# An antibody Fv against a SnoaL-like domain protein

An aspartate on a target loop is the most distinctive residue of this site, with the starting antibody's heavy chain loops gathered around it. The target is a SnoaL-like domain-containing protein from Bacillota. All structures and outcomes here are predicted by computation, and none is measured.

Target sequence: METSLLPKVIQHFITAANKPDPDAYVNCFSEDAIVHDEGKEWAGKAAISKWSAGHHFSVHITLEPEQHKEHEGETIVAFKVDGDFDKTGLPDPLYLDFYFQLRDDKIKQLAIRLSTGWT

Starting Fv: VH: QVQLVQSGAEVKKPGASVKVSCKASGYTFFKNPINWMRQAPGQGLEWMGWINPFFNFTKYADKFQGRVTFTLDTSISTAYMELSRLRSDDTAVYYCARKALGPGGPLDYWGQGTLVTVSS VL: DVVMTQSPLSLPVTLGQPASISCRSSQSVLRSDGINALHWYLQKPGQSPQLLIYKASNRASGVPDRFSGSGSGTDFTLKISRVEAEDVGVYYCMQEFTHPFTFGQGTKLEIK

The predicted pose of the binder on its target:
Amino acid sequence: METSLLPKVIQHFITAANKPDPDAYVNCFSEDAIVHDEGKEWAGKAAISKWSAGHHFSVHITLEPEQHKEHEGETIVAFKVDGDFDKTGLPDPLYLDFYFQLRDDKIKQLAIRLSTGWT
Amino acid sequence: QVQLVQSGAEVKKPGASVKVSCKASGYTFFKNPINWMRQAPGQGLEWMGWINPFFNFTKYADKFQGRVTFTLDTSISTAYMELSRLRSDDTAVYYCARKALGPGGPLDYWGQGTLVTVSS
Amino acid sequence: DVVMTQSPLSLPVTLGQPASISCRSSQSVLRSDGINALHWYLQKPGQSPQLLIYKASNRASGVPDRFSGSGSGTDFTLKISRVEAEDVGVYYCMQEFTHPFTFGQGTKLEIK
């Protein structure tokens, strides 16, 4: 997938996620950003930093972008996801859809869902 | 270093619920599923199910489906098992155990067990 | 459900003698990647179970080399080359191949 077509902040997010660079990752979010993941909500950079440390960086998540689309003001990226977590009960390979809402070149809202399949 | 410490013994009446905690330390809590087992007095081990911290996926043994719930509090590296509508034959020692990483991985560390006694 | 059948269920042994415990599964627990999802646990009196042998033949950390596991598919064996007093307890095999995960009935090892 050609990532140069994504908004710059999302390109920086993917780079920070995979480098890994936790500070650069969190800096992609606005101060009042909200992450929705696994039916839970993390509001503000401090909460998002703790969430990313626990759910991404501590288990060495990698995000391989597969496809993207724009829909109703959101940028949606399908990632192939891997890491040091046990795969019991998870699809293999694991695909997640990241729903980005952007404001002022920052991520204002991120929702993460299991992928239901793209064509 | 890896350690699972369970909450203390409980005495319950039939129809009540019990919630057993399992606090993990010495490893990255998100990496490994937690399995729950029980052992009735003088009996063998019975698997109840597992929870994977990644997306909180769960599997319950059919026998317990609808009565058991597994949850997590990742901020304190703690797993919970709640069993409802208790009966006298739910009297057992309840164990949590960590699944070792990878396919076919064993239960490599076990909690000390929590006795739940159900009596009228 | 995969039924795990252990024999014997009661195993009195003289100190210093060998012991052997059989575990048979009602269907193969050999994964497509060549891993036998079969593990052995020891529950000493008054204690929680502890991992002894994993994936049929691998000793867990700290387990003495007098313990060995063998077998594949449906037939598995745990051997103790020379039984010591600390080996007393109940031995369980467990399959982690398919849900529900199941244990054998247990083999109670005692010193006679």

HC and LC mark the binder's heavy and light chains. Numbering is sequential along each chain and follows no antibody scheme. Each design is made from, and compared with, the best so far, called the working design.

## The aspartate loop and neighbouring hydrophobic patch

Design 1 makes the change HC K99Q, replacing a CDR-H3 lysine that forms a salt bridge with target D86. Predicted affinity is far lower than at the start. No reliable pose emerges, probably because neutral glutamine cannot balance the aspartate's charge.

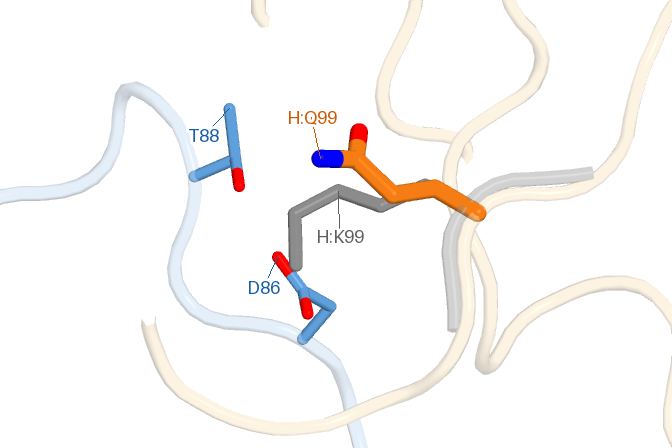
HC K99Q laid onto the earlier pose near target D86 and T88, with the old side chain gray, the new one orange and target residues blue. Each close-up shows one of several predicted models, with close polar atoms joined by dashes; only those that persist from model to model count as bonds in the text.

In design 2, HC N52M replaces a CDR-H2 asparagine that hydrogen bonds to the backbone of target D86 and T88. It scores far below the start, and its placement is uncertain. Methionine cannot donate those bonds and may also be too long for the space.

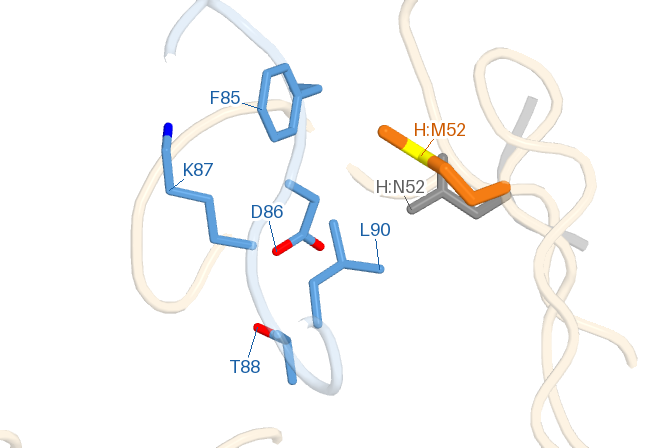
HC N52M beside the target loop around D86 and T88.

Design 3 carries HC F54L, where the CDR-H2 phenylalanine rests against target I61, F85, L90 and L94. It is expected to be a stronger binder and becomes the working design. Leucine keeps target F85 and meets the helix at H55 and V59, while HC F55 trades packing against target E38 for L94. The smaller side chain may let both neighbours settle better.

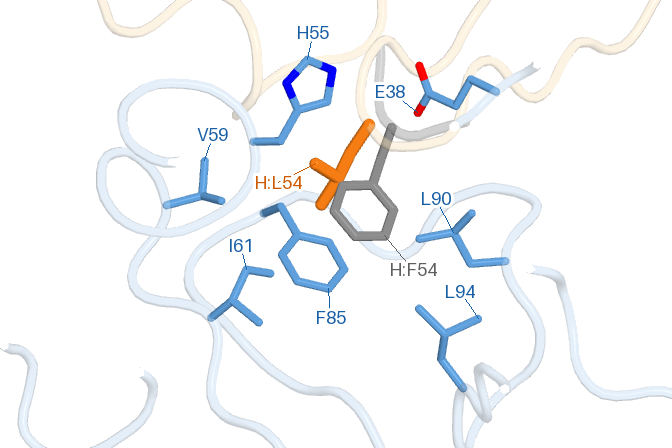
HC F54L among target H55, V59, I61, F85, L90 and L94.

Further along CDR-H2, design 4 uses HC F57M to replace a ring touching target L90 and L114. Predicted affinity is about the same, and the change is not kept. Methionine holds only L90, and HC F55 loses target L96, suggesting that these outer contacts contribute little.

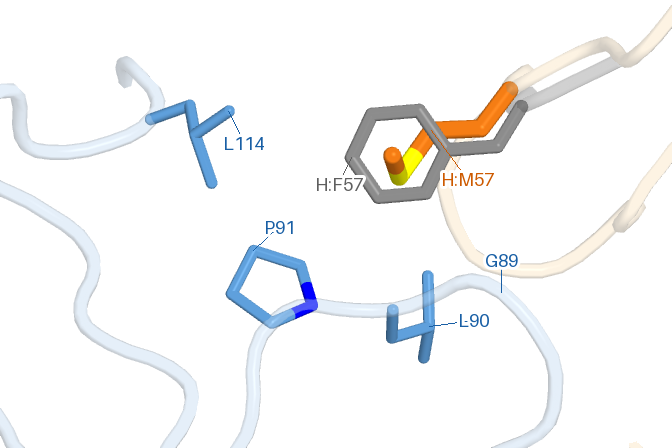
HC F57M with target G89, L90, P91 and L114.

## CDR-H3 at the aspartate

HC G102K, in design 5, adds a side chain to a glycine whose backbone hydrogen bonds to target D86. It scores below the working design. Lysine only grazes D86, HC K31 loses target D84 and D86, and HC T28 leaves target S58. New contacts from HC F55 to target V81 and LC F101 to target T88 suggest that the Fv shifts to a less favorable position.

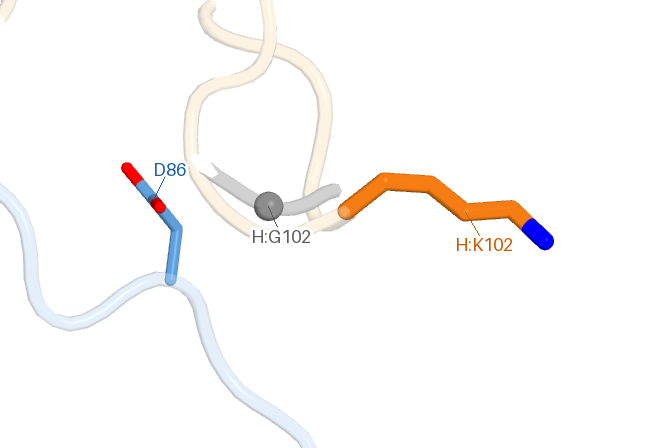
HC G102K next to target D86.

Design 6 introduces HC K99R at the lysine paired with target D86. It is expected to be a weaker binder. Arginine retains the salt bridge and adds a hydrogen bond to target T88, but HC T28, K31 and G102 lose contacts with target S58, D84 and D86, respectively. Charge alone seems insufficient, as the bulkier group may displace its neighbours.

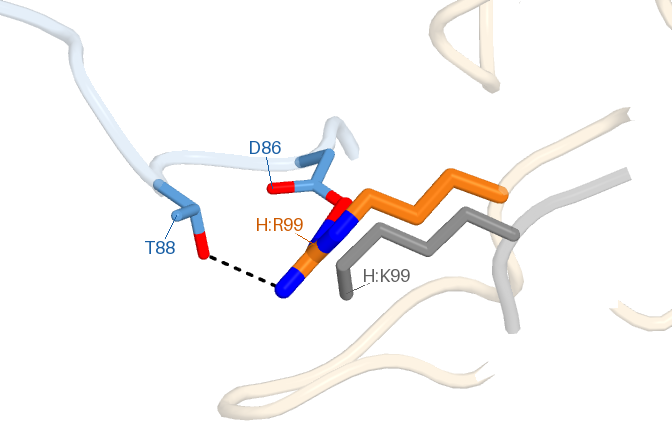
HC K99R with target D86 and T88.

## The helix and adjoining loops

Design 7 combines HC F30K/F55H. In CDR-H1, F30 lies against target helix residues G54 and H55, while HC F55 covers target strand residues L94 and L96 and bonds through its backbone to E38. Predicted affinity is far lower, and there is no dependable pose. Making hydrophobic contacts polar is a plausible cause, though neither change can be blamed individually.

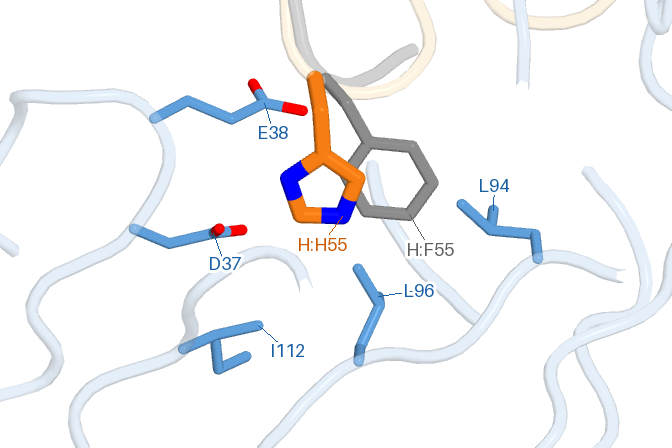
HC F55H near target E38, L94 and L96.

In design 8, HC N52D/L54I/G102K alters the asparagine bonded to target D86 and T88, the leucine against target H55, V59 and F85, and the glycine bonded to D86. The combination scores far below the working design and cannot be placed reliably. HC G102K is already unfavorable alone. The new aspartate may also repel target D86, and isoleucine may fit differently, but these effects are not separated.

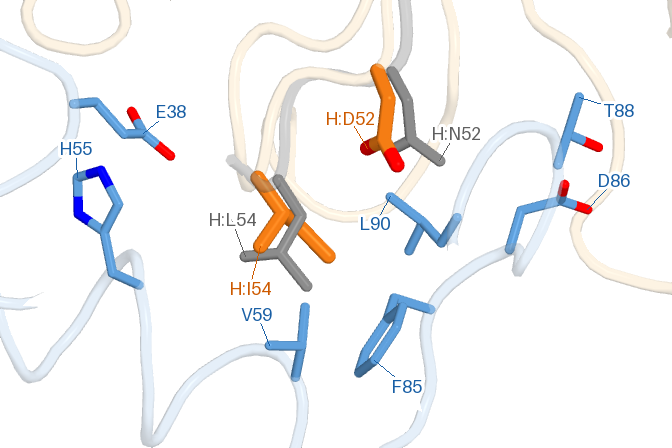
HC N52D/L54I laid onto the earlier pose near target H55, V59, F85, D86 and T88.

Design 9 makes HC K31R in CDR-H1, where lysine touches target D84 and shares a backbone-to-backbone hydrogen bond with D86. It scores about level with the working design, so lysine stays. Arginine reaches target V59 and bonds to the D84 backbone. The bond to D86 survives, which may explain why either side chain serves.

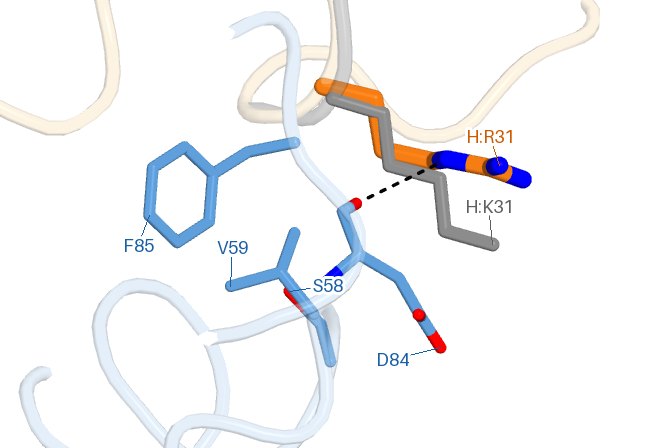
HC K31R with target S58, V59, D84 and F85.

## The loop and strand face

Design 10 pairs HC F57L with LC E96N. The phenylalanine contacts target L90 and L114, whereas the CDR-L3 glutamate has no lasting contact with the target. Predicted affinity is higher, and both changes carry forward. Leucine sits against target G89 and L90, HC P33 gains target T88, and LC N96 also makes no persistent contact. A closer fit to the loop is possible, but so is an indirect benefit from removing the LC charge.

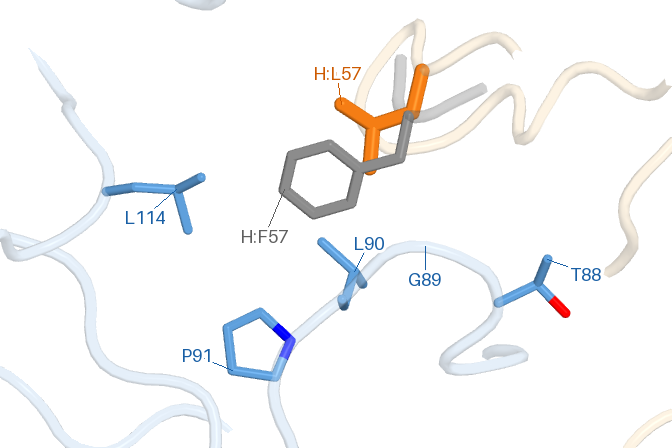
HC F57L beside target T88, G89, L90 and L114.

HC P33T/L101I/G102E, in design 11, changes the surroundings of target D86: the CDR-H1 proline and CDR-H3 leucine press against it, and the glycine backbone bonds to it. The result scores above the working design and replaces it. Threonine hydrogen bonds to D86 and isoleucine adds target F85, while glutamate makes no consistent contact. HC N52 loses its bond to target T88, and HC L57 leaves target L90. The gains may outweigh these losses, but no single change can take the credit.

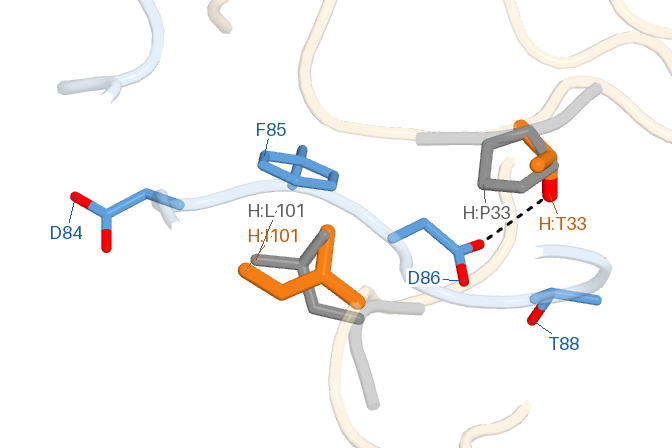
HC P33T/L101I with target D84, F85, D86 and T88.

Design 12 applies HC F55I to a ring that now lies against target F85, L90 and L94. It is expected to be a far weaker binder. Isoleucine reaches only L90, suggesting that a short, branched side chain cannot span this hydrophobic patch.

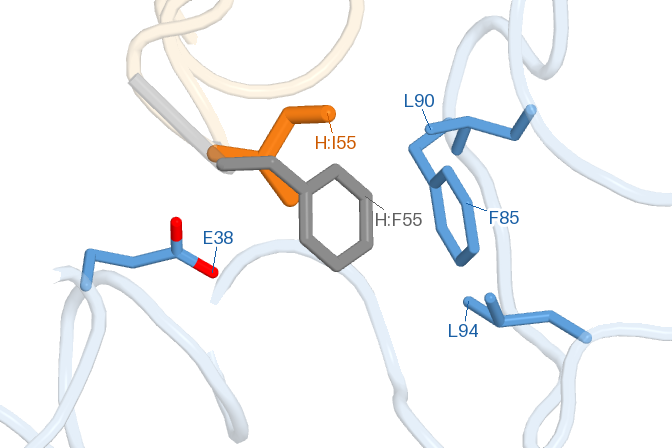
HC F55I among target E38, F85, L90 and L94.

In design 13, HC N52V removes the amide bonded to the backbone of target D86. Predicted affinity is lower. Valine does not engage the target steadily, although HC N56 gains a bond to the target E38 backbone and HC K99 one to target T88. As with methionine, the likely cost is the missing hydrogen bond donor.

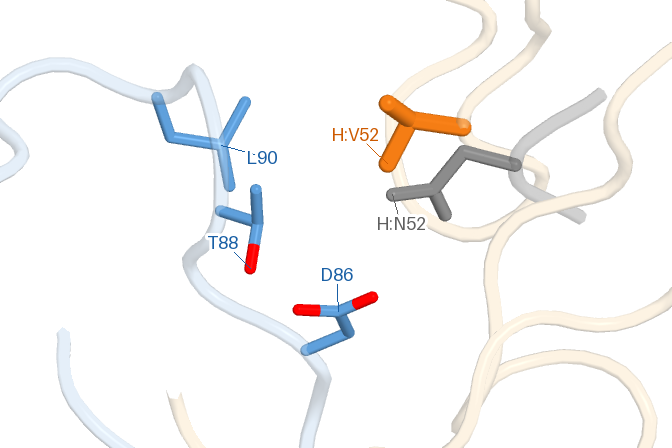
HC N52V near target D86, T88 and L90.

## CDR-H1 between loop and helix

Design 14 makes HC T33N, replacing the threonine that touches and hydrogen bonds to target D86. It is expected to be a stronger binder and becomes the working design. Asparagine stays against D86 without that bond, and HC I101 loses target F85. The contacts do not explain the gain.

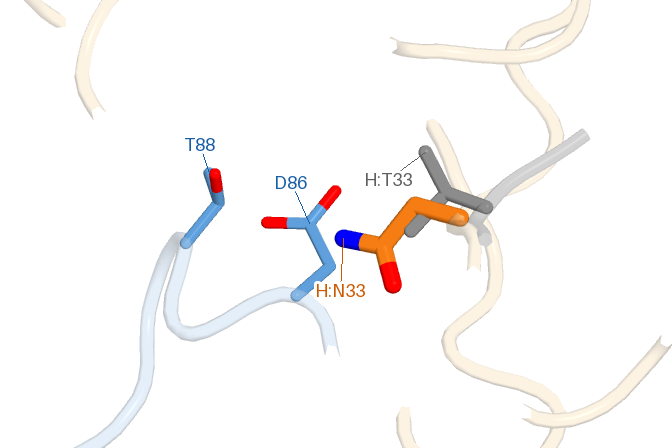
HC T33N with target D86 and T88.

HC F30G, in design 15, removes the ring resting on target G54 and H55. It scores below the working design. Glycine only brushes target V59 and F85, while HC K31 picks up V59 and HC I101 regains F85. These contacts apparently cannot replace a broad side chain against the helix.

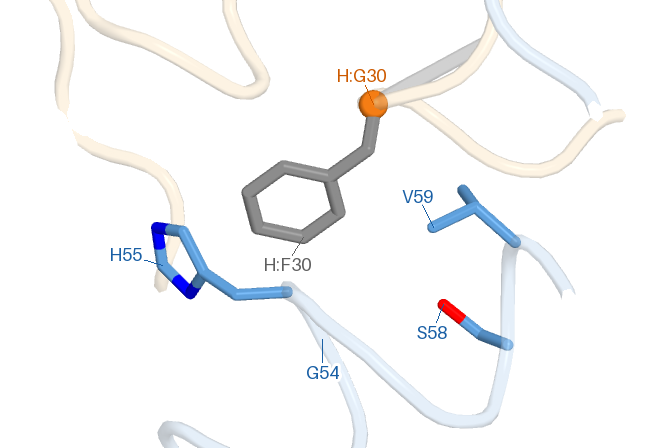
HC F30G beside target G54, H55, S58 and V59.

Design 16 introduces HC N33R at the asparagine lying against target D86. Predicted affinity is far lower. Arginine forms a salt bridge with D86 and bonds to the target T88 backbone, but HC W50 loses target T88 and G89, and HC N52 loses its bond to D86. The long side chain probably pushes CDR-H2 away from the loop.

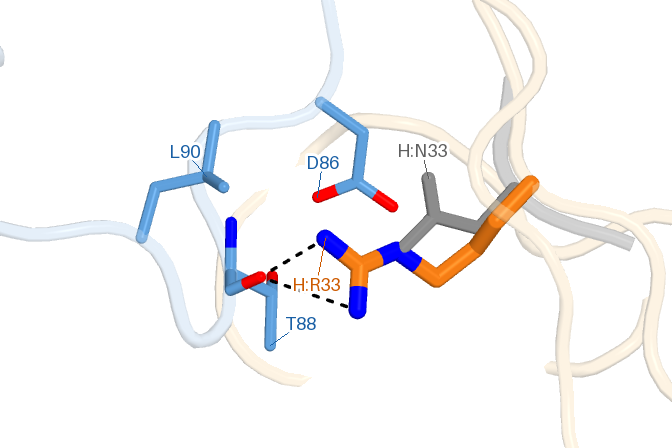
HC N33R with target D86, T88 and L90.

## The whole interface

Design 14 is the best overall, with predicted affinity far higher than at the start. It carries HC P33N/F54L/F57L/L101I/G102E and LC E96N.

Final Fv: VH: QVQLVQSGAEVKKPGASVKVSCKASGYTFFKNNINWMRQAPGQGLEWMGWINPLFNLTKYADKFQGRVTFTLDTSISTAYMELSRLRSDDTAVYYCARKAIEPGGPLDYWGQGTLVTVSS VL: DVVMTQSPLSLPVTLGQPASISCRSSQSVLRSDGINALHWYLQKPGQSPQLLIYKASNRASGVPDRFSGSGSGTDFTLKISRVEAEDVGVYYCMQNFTHPFTFGQGTKLEIK

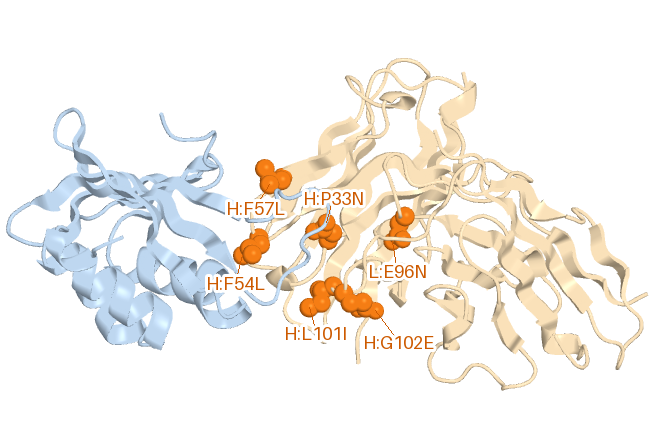
The final complex, with the target pale blue, the binder pale orange and side chains that differ from the start as orange spheres.

The predictions favor a closely fitted polar setting for target D86: lysine at HC 99 for the salt bridge, asparagine at HC 52 for the backbone bond, and a compact residue at HC 33, where asparagine does best. HC 31 bonds through its backbone and accepts lysine or arginine.

Around these, they favor hydrophobic side chains: phenylalanine at HC 30 against the helix, leucine at HC 54 between helix and loop, and phenylalanine at HC 55 across target F85, L90 and L94. HC 57 is more tolerant, and HC W50 covers target T88 and G89 but is never varied. HC L57, I101 and E102 and LC N96 have support only in combination.

The changes to avoid are arginine at HC 33 or 99, lysine at HC 102, loss of the charge at HC 99, nonpolar residues at HC 52, and removal of the rings at HC 30 and 55.